A protein surface that mixes charged and greasy side chains poses a double problem: a partner must cover the nonpolar groups while repaying the polar ones for the water they lose. The site considered here, on a bacterial HTH MarR-type domain-containing protein, sets tyrosine, isoleucine and cysteine among lysines, arginines and acidic residues. The binder is a helical miniprotein of 66 residues.

The target sequence is: MKSSSLSDQSDQNSPETDPLTEAAISLLQAANWLNAQISQHLDPLDLTLQQLKILSIIYRSSENKATVNQIKQQMIDPSSNVSRLLNKLMDKGLIEKIRNREDQRVVHIHISKAGIRMMCTGKQAMDQGMSVLGKLDLEELKQLDKLMNKLRA

The starting binder is: QLSPRAREFYDNLREAVKELIAEGNSADEIMDVIIEAFHNARGEGIFEDQTDEPRVLLDLLDEVEQ

The two are predicted to dock like this:
């Protein structure tokens, strides 16, 4: 473990910190750091990662349309308020709600041309933000992914 | 990097776009053609396991709006 301290406080030399506590703190710090890197690249687009995920889900769906339930099932964060996120995207002209004329309870979300362009631009920005993970080589990235999946299994 | 199938699709579409521009079609009409072509290509499996689809799509859309 490289000892470049992430902490500038008294605990950097504490032998009493157990490996579970150290791992938990490191994981939280890395997650916050990565999120900040991605957000830094998405913020100039006035776009969040959750909004970008929604655009990508709709773009990849059949005929570039999806129901709200289909979108909810594919979100990274299952606690996301999808309805509020969709309203934000609609206000920007990136998606529109199309209600079925024969059954007004059926609503499809369609991505606009502006939405497709934003999805493509946002994917490039997200990739730039994620490039900071290039500090790890391929095997290290695979092992990281394996450990993270093990935690949530 | 694109697979051979995806490269051929992209190259052929780019040539078709050049012809549509030369025929005087509007940028909006040409973008509709591009978007439908990518949708059909995805349904045919041309972009299987390809993470580069958004990048090449954006490149082509940008060329039309020049």
């Amino acid at each position: 473990m490289k000892s470049s301290s992430l902490s500038d406080q008294s605990d950097q030399n504490s032998p009493e910190t157990d490996p579970l506590t150290e791992a938990a703190i490191s994981l939280l710090q890395a997650a916050n750091w990565l999120n900040a890197q991605i957000s830094q690249h998405l913020d100039p687009l006035d776009l969040t990662l959750q909004q970008l995920k929604i655009l990508s889900i709709i773009y990849r769906s059949s005929e570039n349309k999806a129901t709200v339930n289909q979108i909810k099932q594919q979100m990274i964060d299952p606690s996301s308020n999808v309805s509020r996120l969709l309203n934000k995207l609609m206000d920007k002209g990136l998606i529109e709600k199309i209600r079925n004329r024969e059954d007004q309870r059926v609503v499809h979300i369609h991505i606009s041309k502006a939405g497709i362009r934003m999805m493509c631009t946002g994917k490039q920005a997200m990739d730039q933000g994620m490039s900071v993970l290039g500090k790890l080589d391929l095997e290290e990235l695979k092992q990281l992914d394996k450990l993270m999946n093990k935690l949530r299994a | 990097q694109l697979s051979p199938r995806a490269r051929e699709f992209y190259d052929n579409l780019r040539e078709a776009v050049k012809e549509l521009i030369a025929e005087g079609n509007s940028a909006d009409e040409i973008m509709d053609v591009i978007i439908e072509a990518f949708h059909n290509a995805r349904g045919e499996g041309i972009f299987e396991d390809q993470t580069d689809e958004p990048r090449v799509l954006l490149d082509l859309l940008d060329e039309v709006e020049q």

All structures and effects on binding are computed rather than measured, and they may be mistaken. The binder meets the target with its second and third helices. Each variant is made from the best design so far, called the template, and is judged against it.

Glu53Arg reverses the charge of a residue in the binder's third helix that lies against target Tyr59 and hydrogen bonds to it. The variant is predicted to bind far worse, and the model finds no reliable placement for it. Arginine cannot accept a hydrogen bond as glutamate does, and it may also be repelled by nearby target Arg60.

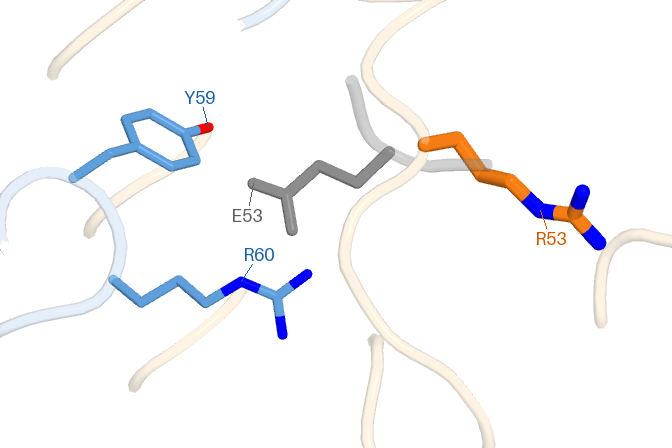
Glu53Arg is shown with the old side chain in gray, the new one in orange, and target Tyr59 and Arg60 in blue. Throughout, dashed lines are the polar contacts of just the one model drawn; the discussion ignores those that don't recur across predictions.

Leu58Tyr replaces a third-helix leucine that rests on target Cys120. By the model, this variant is less likely to bind. The tyrosine keeps that contact and reaches target Gln124, but the salt bridge from binder Asp62 to target Arg117 disappears. Accommodating the larger ring may cost more than its added contact returns.

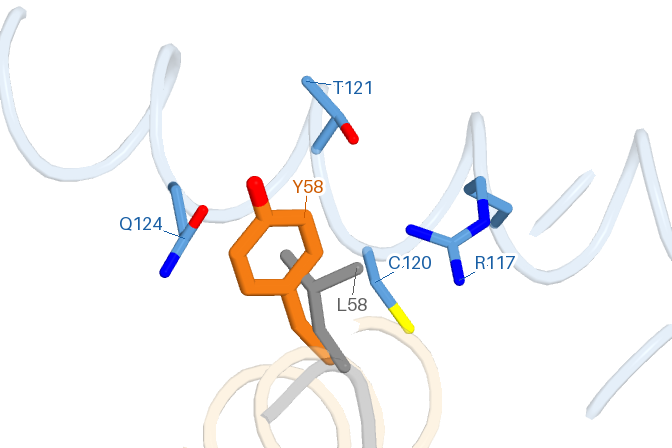
Leu58Tyr is shown with target Arg117, Cys120, Thr121 and Gln124.

Leu57His alters the neighboring leucine, which touches both Tyr59 and Cys120 of the target. Predicted binding is far worse, with no dependable arrangement of the two proteins. A likely reason is that the polar imidazole ring fits poorly where a nonpolar side chain had been sheltered from water.

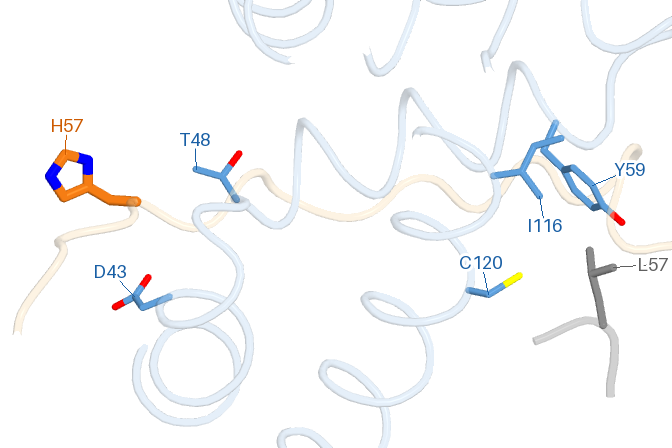
Leu57His is laid onto the template's pose, with target residues including Tyr59, Ile116 and Cys120.

Leu57Gln offers the same two target residues a flexible amide in place of leucine. This variant is also much less likely to bind, and the model cannot place it with confidence. Two polar side chains of different shape give the same result, which suggests that the position needs hydrocarbon.

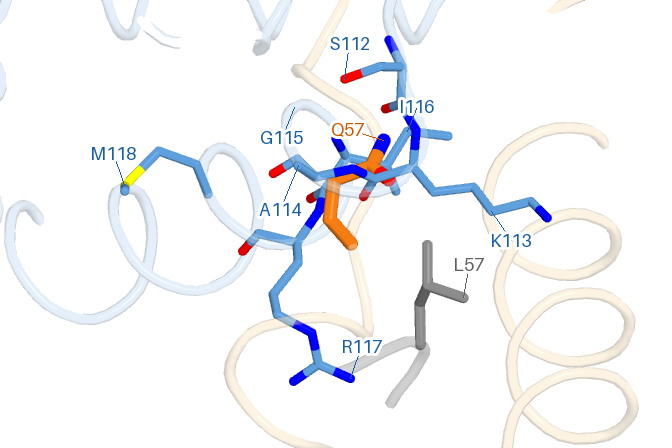
Leu57Gln is laid onto the template's pose, beside target residues Ser112 through Met118.

Arg7Gln, Glu15Ala and Pro54Ala are made together. The first two lie in the first helix and have no lasting contact with the target, while Pro54, in the third, touches target Met119, Cys120 and Lys123. The variant is predicted to bind far better and becomes the template. Ala54 keeps the contacts with Cys120 and Lys123, binder Gln50 now meets target Arg60, and binder Thr51 hydrogen bonds to target Asp127. Removing the rigid proline may let the start of the helix settle against the target, although no single replacement can be given the credit.

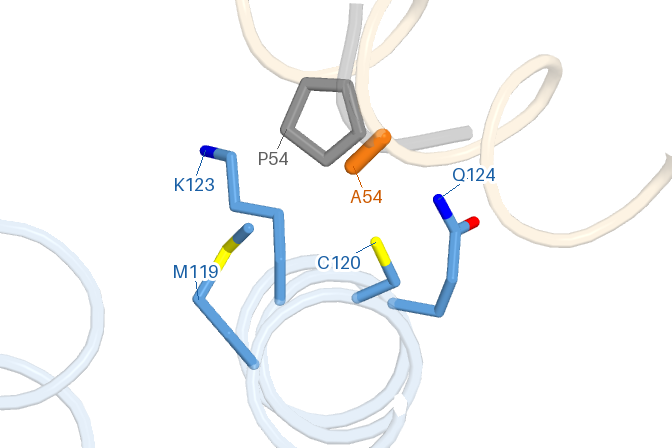
Pro54Ala is shown with target Met119, Cys120, Lys123 and Gln124.

Asp32Leu puts a nonpolar side chain where the second helix forms a salt bridge with target Lys113. The model makes binding much less likely. Leu32 finds no steady partner, and binder Ile35 and His39 lose touch with target Lys113 and Ser62, respectively. The charge pair probably helps hold this stretch of helix in position.

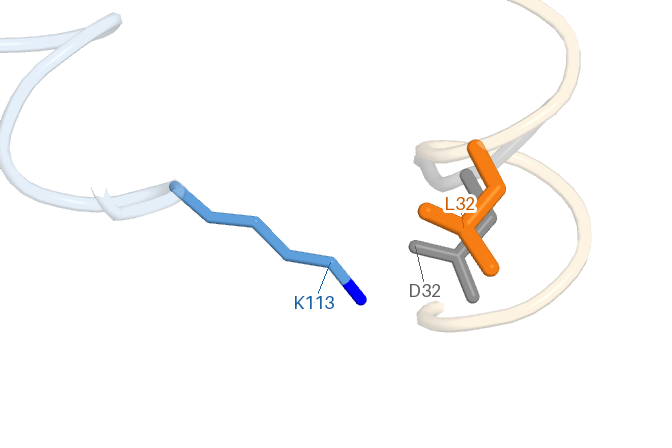
Asp32Leu is shown with target Lys113.

Phe38Leu, Arg42Leu and Thr51Arg span the second and third helices. Phe38 only grazes target Tyr59, and Thr51 hydrogen bonds to target Lys123 and Asp127. Arg42 lies against target Tyr59 and Arg60, with hydrogen bonds to target Asn64 and to Tyr59, including its backbone. The combination is predicted to bind far worse and yields no trustworthy complex. Leucine cannot reproduce the arginine's hydrogen bonds, and Arg51 may be repelled by target Lys123, but these effects cannot be separated.

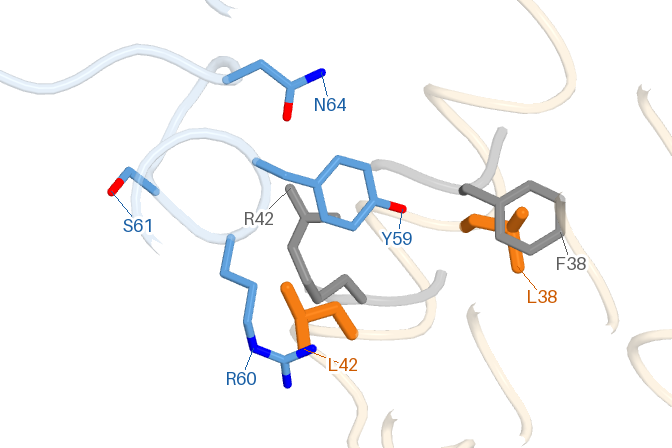
Arg42Leu and Phe38Leu are shown with target Tyr59, Arg60, Ser61 and Asn64.

Val64Ala trims a third-helix residue that has no steady contact with the target. The variant is more likely to bind, by the model, and Ala64 is carried forward. The alanine makes no contact either, so the interface does not explain the gain. Alanine generally suits a helix better than the branched valine does, which may steady this end of the binder.

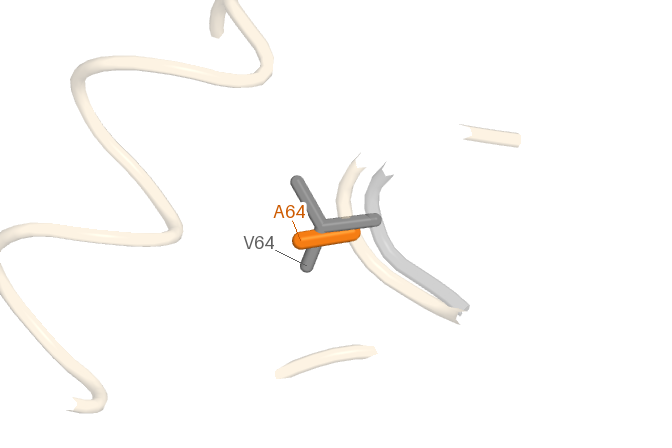
Val64Ala is shown, with no target residue near enough to draw.

Asp28Thr, Glu53Gln and Ala54Glu remove two acids and introduce another. In the template, second-helix Asp28 pairs with target Lys113, Glu53 bonds to target Tyr59 and pairs with Arg60, and Ala54 rests on target Cys120 and Lys123. This variant is predicted to bind far worse. Thr28 and Gln53 only brush Lys113 and Tyr59, and binder Thr51 loses its bond to target Asp127. Glu54 does form a salt bridge with Lys123, but apparently this cannot repay the losses.

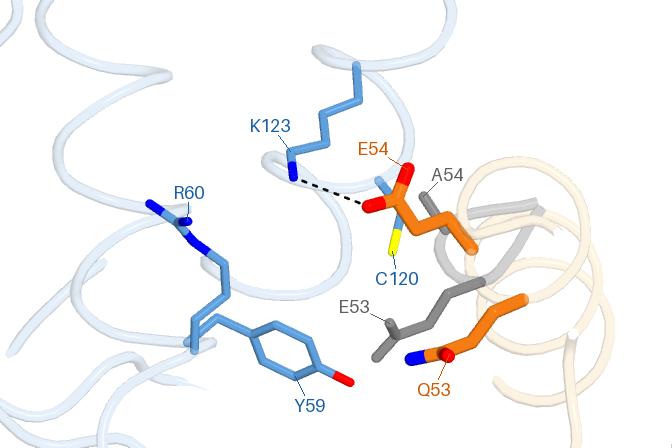
Ala54Glu and Glu53Gln are shown with target Tyr59, Arg60, Cys120 and Lys123.

Ile30Val shortens a second-helix residue with no regular partner on the target. Predicted binding is essentially unchanged, and the template keeps Ile30. Valine likewise stays out of the interface, and an added contact between binder Thr51 and target Asp127 brings no evident benefit.

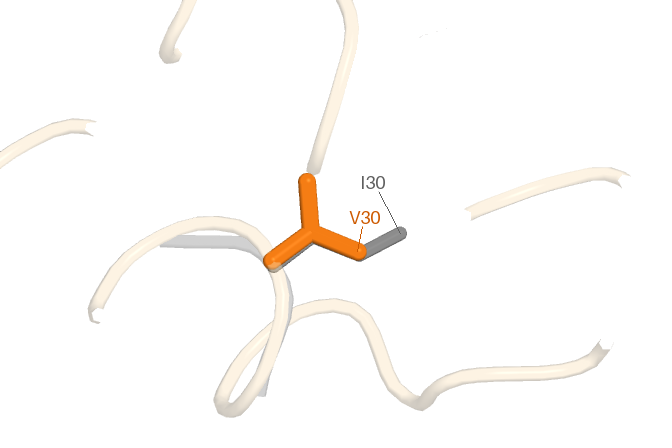
Ile30Val is shown, with no target residue close enough to appear.

Glu53Leu, Arg55Leu and Glu65Gln each remove a charge from the third helix. Glu53 engages target Tyr59 and Arg60, Arg55 scarcely reaches target Gln124, and Glu65 forms a salt bridge with target Arg117. Binding becomes far less likely in the model, which settles on no convincing pose. Loss of the Glu53 carboxylate would fit the earlier results, though the other replacements may contribute.

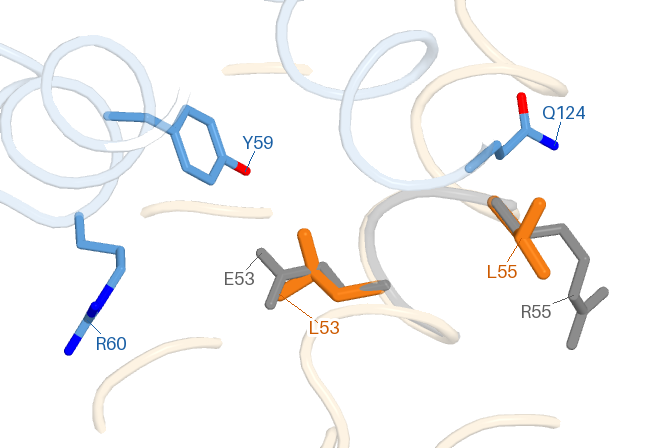
Glu53Leu and Arg55Leu are shown with target Tyr59, Arg60 and Gln124.

Asp32Glu lengthens by one methylene group an acid that pairs with target Lys113. The variant is predicted to bind worse. Glu32 preserves the salt bridge and lies along the lysine, but binder Ile35 loses its own contact with that residue. Reach therefore seems to matter as well as charge, perhaps because the shorter acid holds the lysine where Ile35 can meet it.

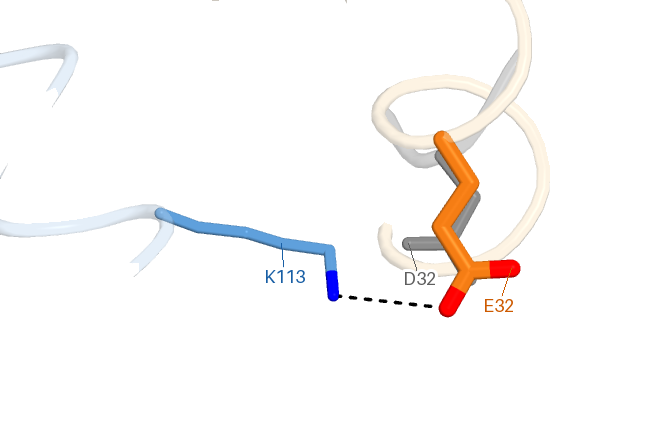
Asp32Glu is shown with target Lys113.

His39Lys changes a second-helix residue that sits against Ser62 and Glu63 in a target loop. This variant is predicted to bind better and becomes the template. Lys39 touches target Glu63 and Asn64 and forms a salt bridge with the glutamate. Histidine is mostly uncharged at neutral pH, so the gain plausibly comes from giving that acid a full positive charge as a partner.

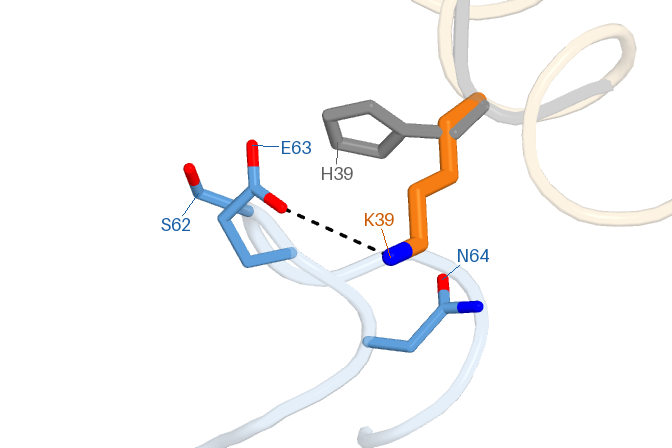
His39Lys is shown with target Ser62, Glu63 and Asn64.

Phe38Tyr, Glu53Gln and Leu58Met alter, respectively, a glancing contact with target Tyr59, the polar bonds to target Tyr59 and Arg60, and a nonpolar contact with target Cys120. By the model, the variant is far less likely to bind, and its position on the target is uncertain. Glutamine has nearly the shape of glutamate but cannot form a salt bridge. That is a reasonable suspect, although Glu53Gln is not tested alone.

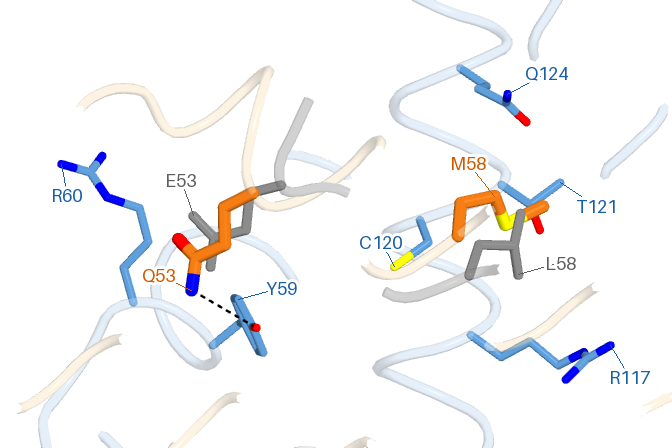
Leu58Met and Glu53Gln are shown with target residues including Tyr59, Arg60 and Cys120.

Ala54Met, Leu61His and Glu65Leu run along the third helix. Ala54 touches target Cys120 and Lys123, Leu61 lies against target Arg117 with a backbone hydrogen bond, and Glu65 pairs with the same arginine. The prediction is for worse binding, and the binder shifts on the target. Met54 contacts target Tyr59, Arg60, Met119 and Lys123, His61 meets target Cys120 and bonds to Thr121, and Leu65 skims target Gln124. Binder Asp28 and Met31 leave target Lys113, which pairs with binder Glu36 instead, while binder Asp32 pairs with Arg117. Added bulk and lost anchoring may together produce this less favorable fit.

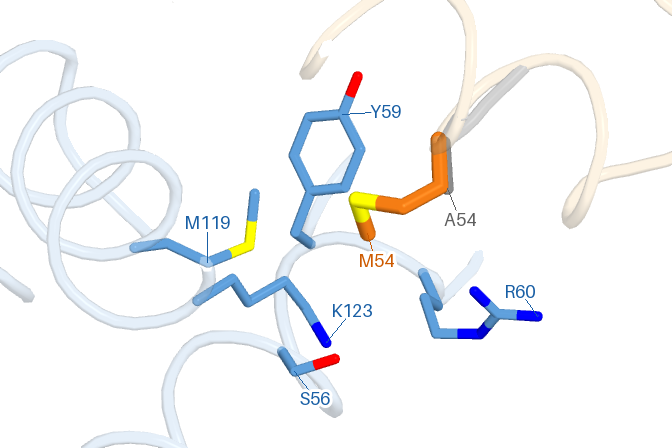
Ala54Met is shown with the old binder laid onto the new pose, beside target Ser56, Tyr59, Arg60, Met119 and Lys123.

Phe38Val removes a second-helix ring that only lightly touches target Tyr59. The model finds the variant less likely to bind. Valine makes the same faint contact, but binder Lys39 abandons target Glu63 to hydrogen bond with Asn64 and the Tyr59 backbone, and binder Asp28 loses its backbone hydrogen bond with target Lys113. The phenylalanine may thus act indirectly, by positioning its neighbors.

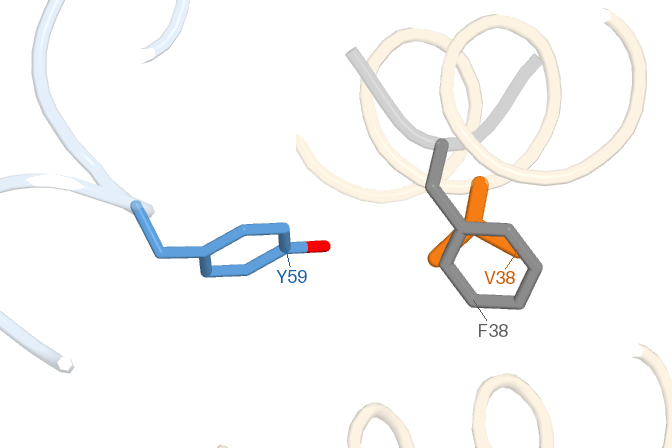
Phe38Val is shown with target Tyr59.

Asp28Gln, Lys39Met and Arg42Tyr neutralize three second-helix residues: the partner of target Lys113, the partner of target Glu63, and the hydrogen bond donor to target Tyr59 and Asn64. The variant is predicted to bind far worse. Gln28 and Met39 stay beside their partners without salt bridges, Tyr42 merely leans on target Arg60, and binder Glu53 loses its bond to Tyr59. Simple contact appears to be a poor substitute for this polar network.

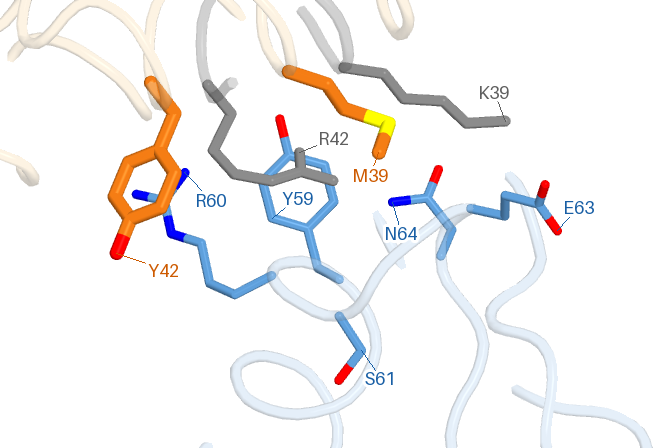
Arg42Tyr and Lys39Met are shown with target Tyr59, Arg60, Ser61, Glu63 and Asn64.

Arg42Lys, Glu53Asp and Ala54Ser change side chains without changing charge. Arg42 and Glu53 both engage target Tyr59 and Arg60, Arg42 also bonds to target Asn64, and Ala54 touches target Cys120 and Lys123. Binding is much less likely, according to the model. Lys42 still bonds to Asn64 and the Tyr59 backbone, but drops the other bond to Tyr59. Asp53 reaches Tyr59 without pairing with Arg60, and Ser54 retains only Cys120. Binder Asp52 gains a salt bridge to Lys123, while binder Gln50 leaves Arg60 and Thr51 loses its bond to target Asp127. The network probably depends on exact length and geometry.

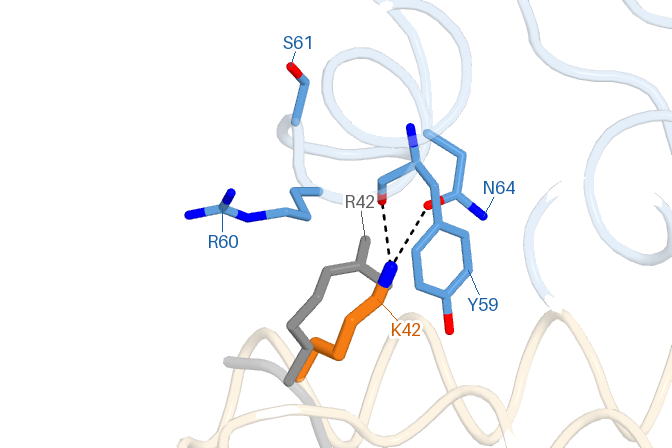
Arg42Lys is shown with target Tyr59, Arg60, Ser61 and Asn64.

The best design carries Arg7Gln, Glu15Ala, His39Lys, Pro54Ala and Val64Ala, and it is predicted to bind far better than the starting binder, with a confidently modelled interface.

Its sequence is: QLSPRAQEFYDNLRAAVKELIAEGNSADEIMDVIIEAFKNARGEGIFEDQTDEARVLLDLLDEAEQ

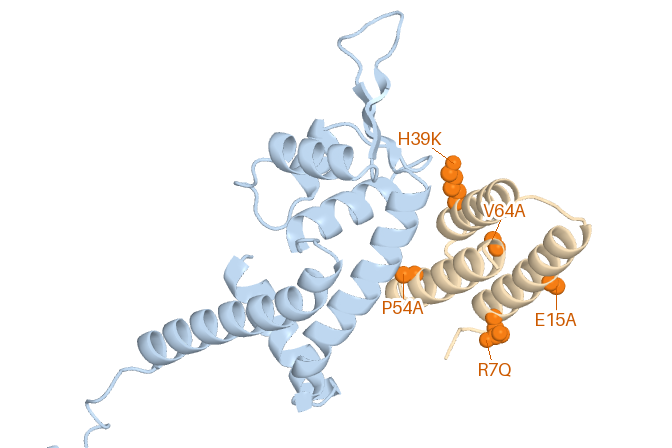
The final complex is shown with the target in pale blue, the binder in pale orange, and the side chains that differ from the start as orange spheres.

Against this target, the predictions favor a nonpolar center bordered by accurately placed charges. At the center, binder Leu57 covers target Tyr59, Ile116 and Cys120, flanked by Leu58 and a small alanine at position 54. Binder Arg42 and Glu53 supply the polar network around target Tyr59, and Thr51 bonds to target Asp127. Target Lys113 is met by binder Asp28 and the short acid Asp32, supported by nonpolar Met31 and Ile35. Target Arg117 is met by binder Leu61, Asp62 and Glu65, and target Glu63 by a lysine at binder position 39. Phe38 and Ala64 are favored in the binder despite little or no direct contact.

The changes to avoid, by the model, are polar residues at binder position 57, tyrosine at 58, a longer or nonpolar residue at 32, and valine at 38. Every variant that replaces Arg42 or Glu53 is predicted to bind far worse, even when charge is conserved, although only Glu53Arg tests either position alone.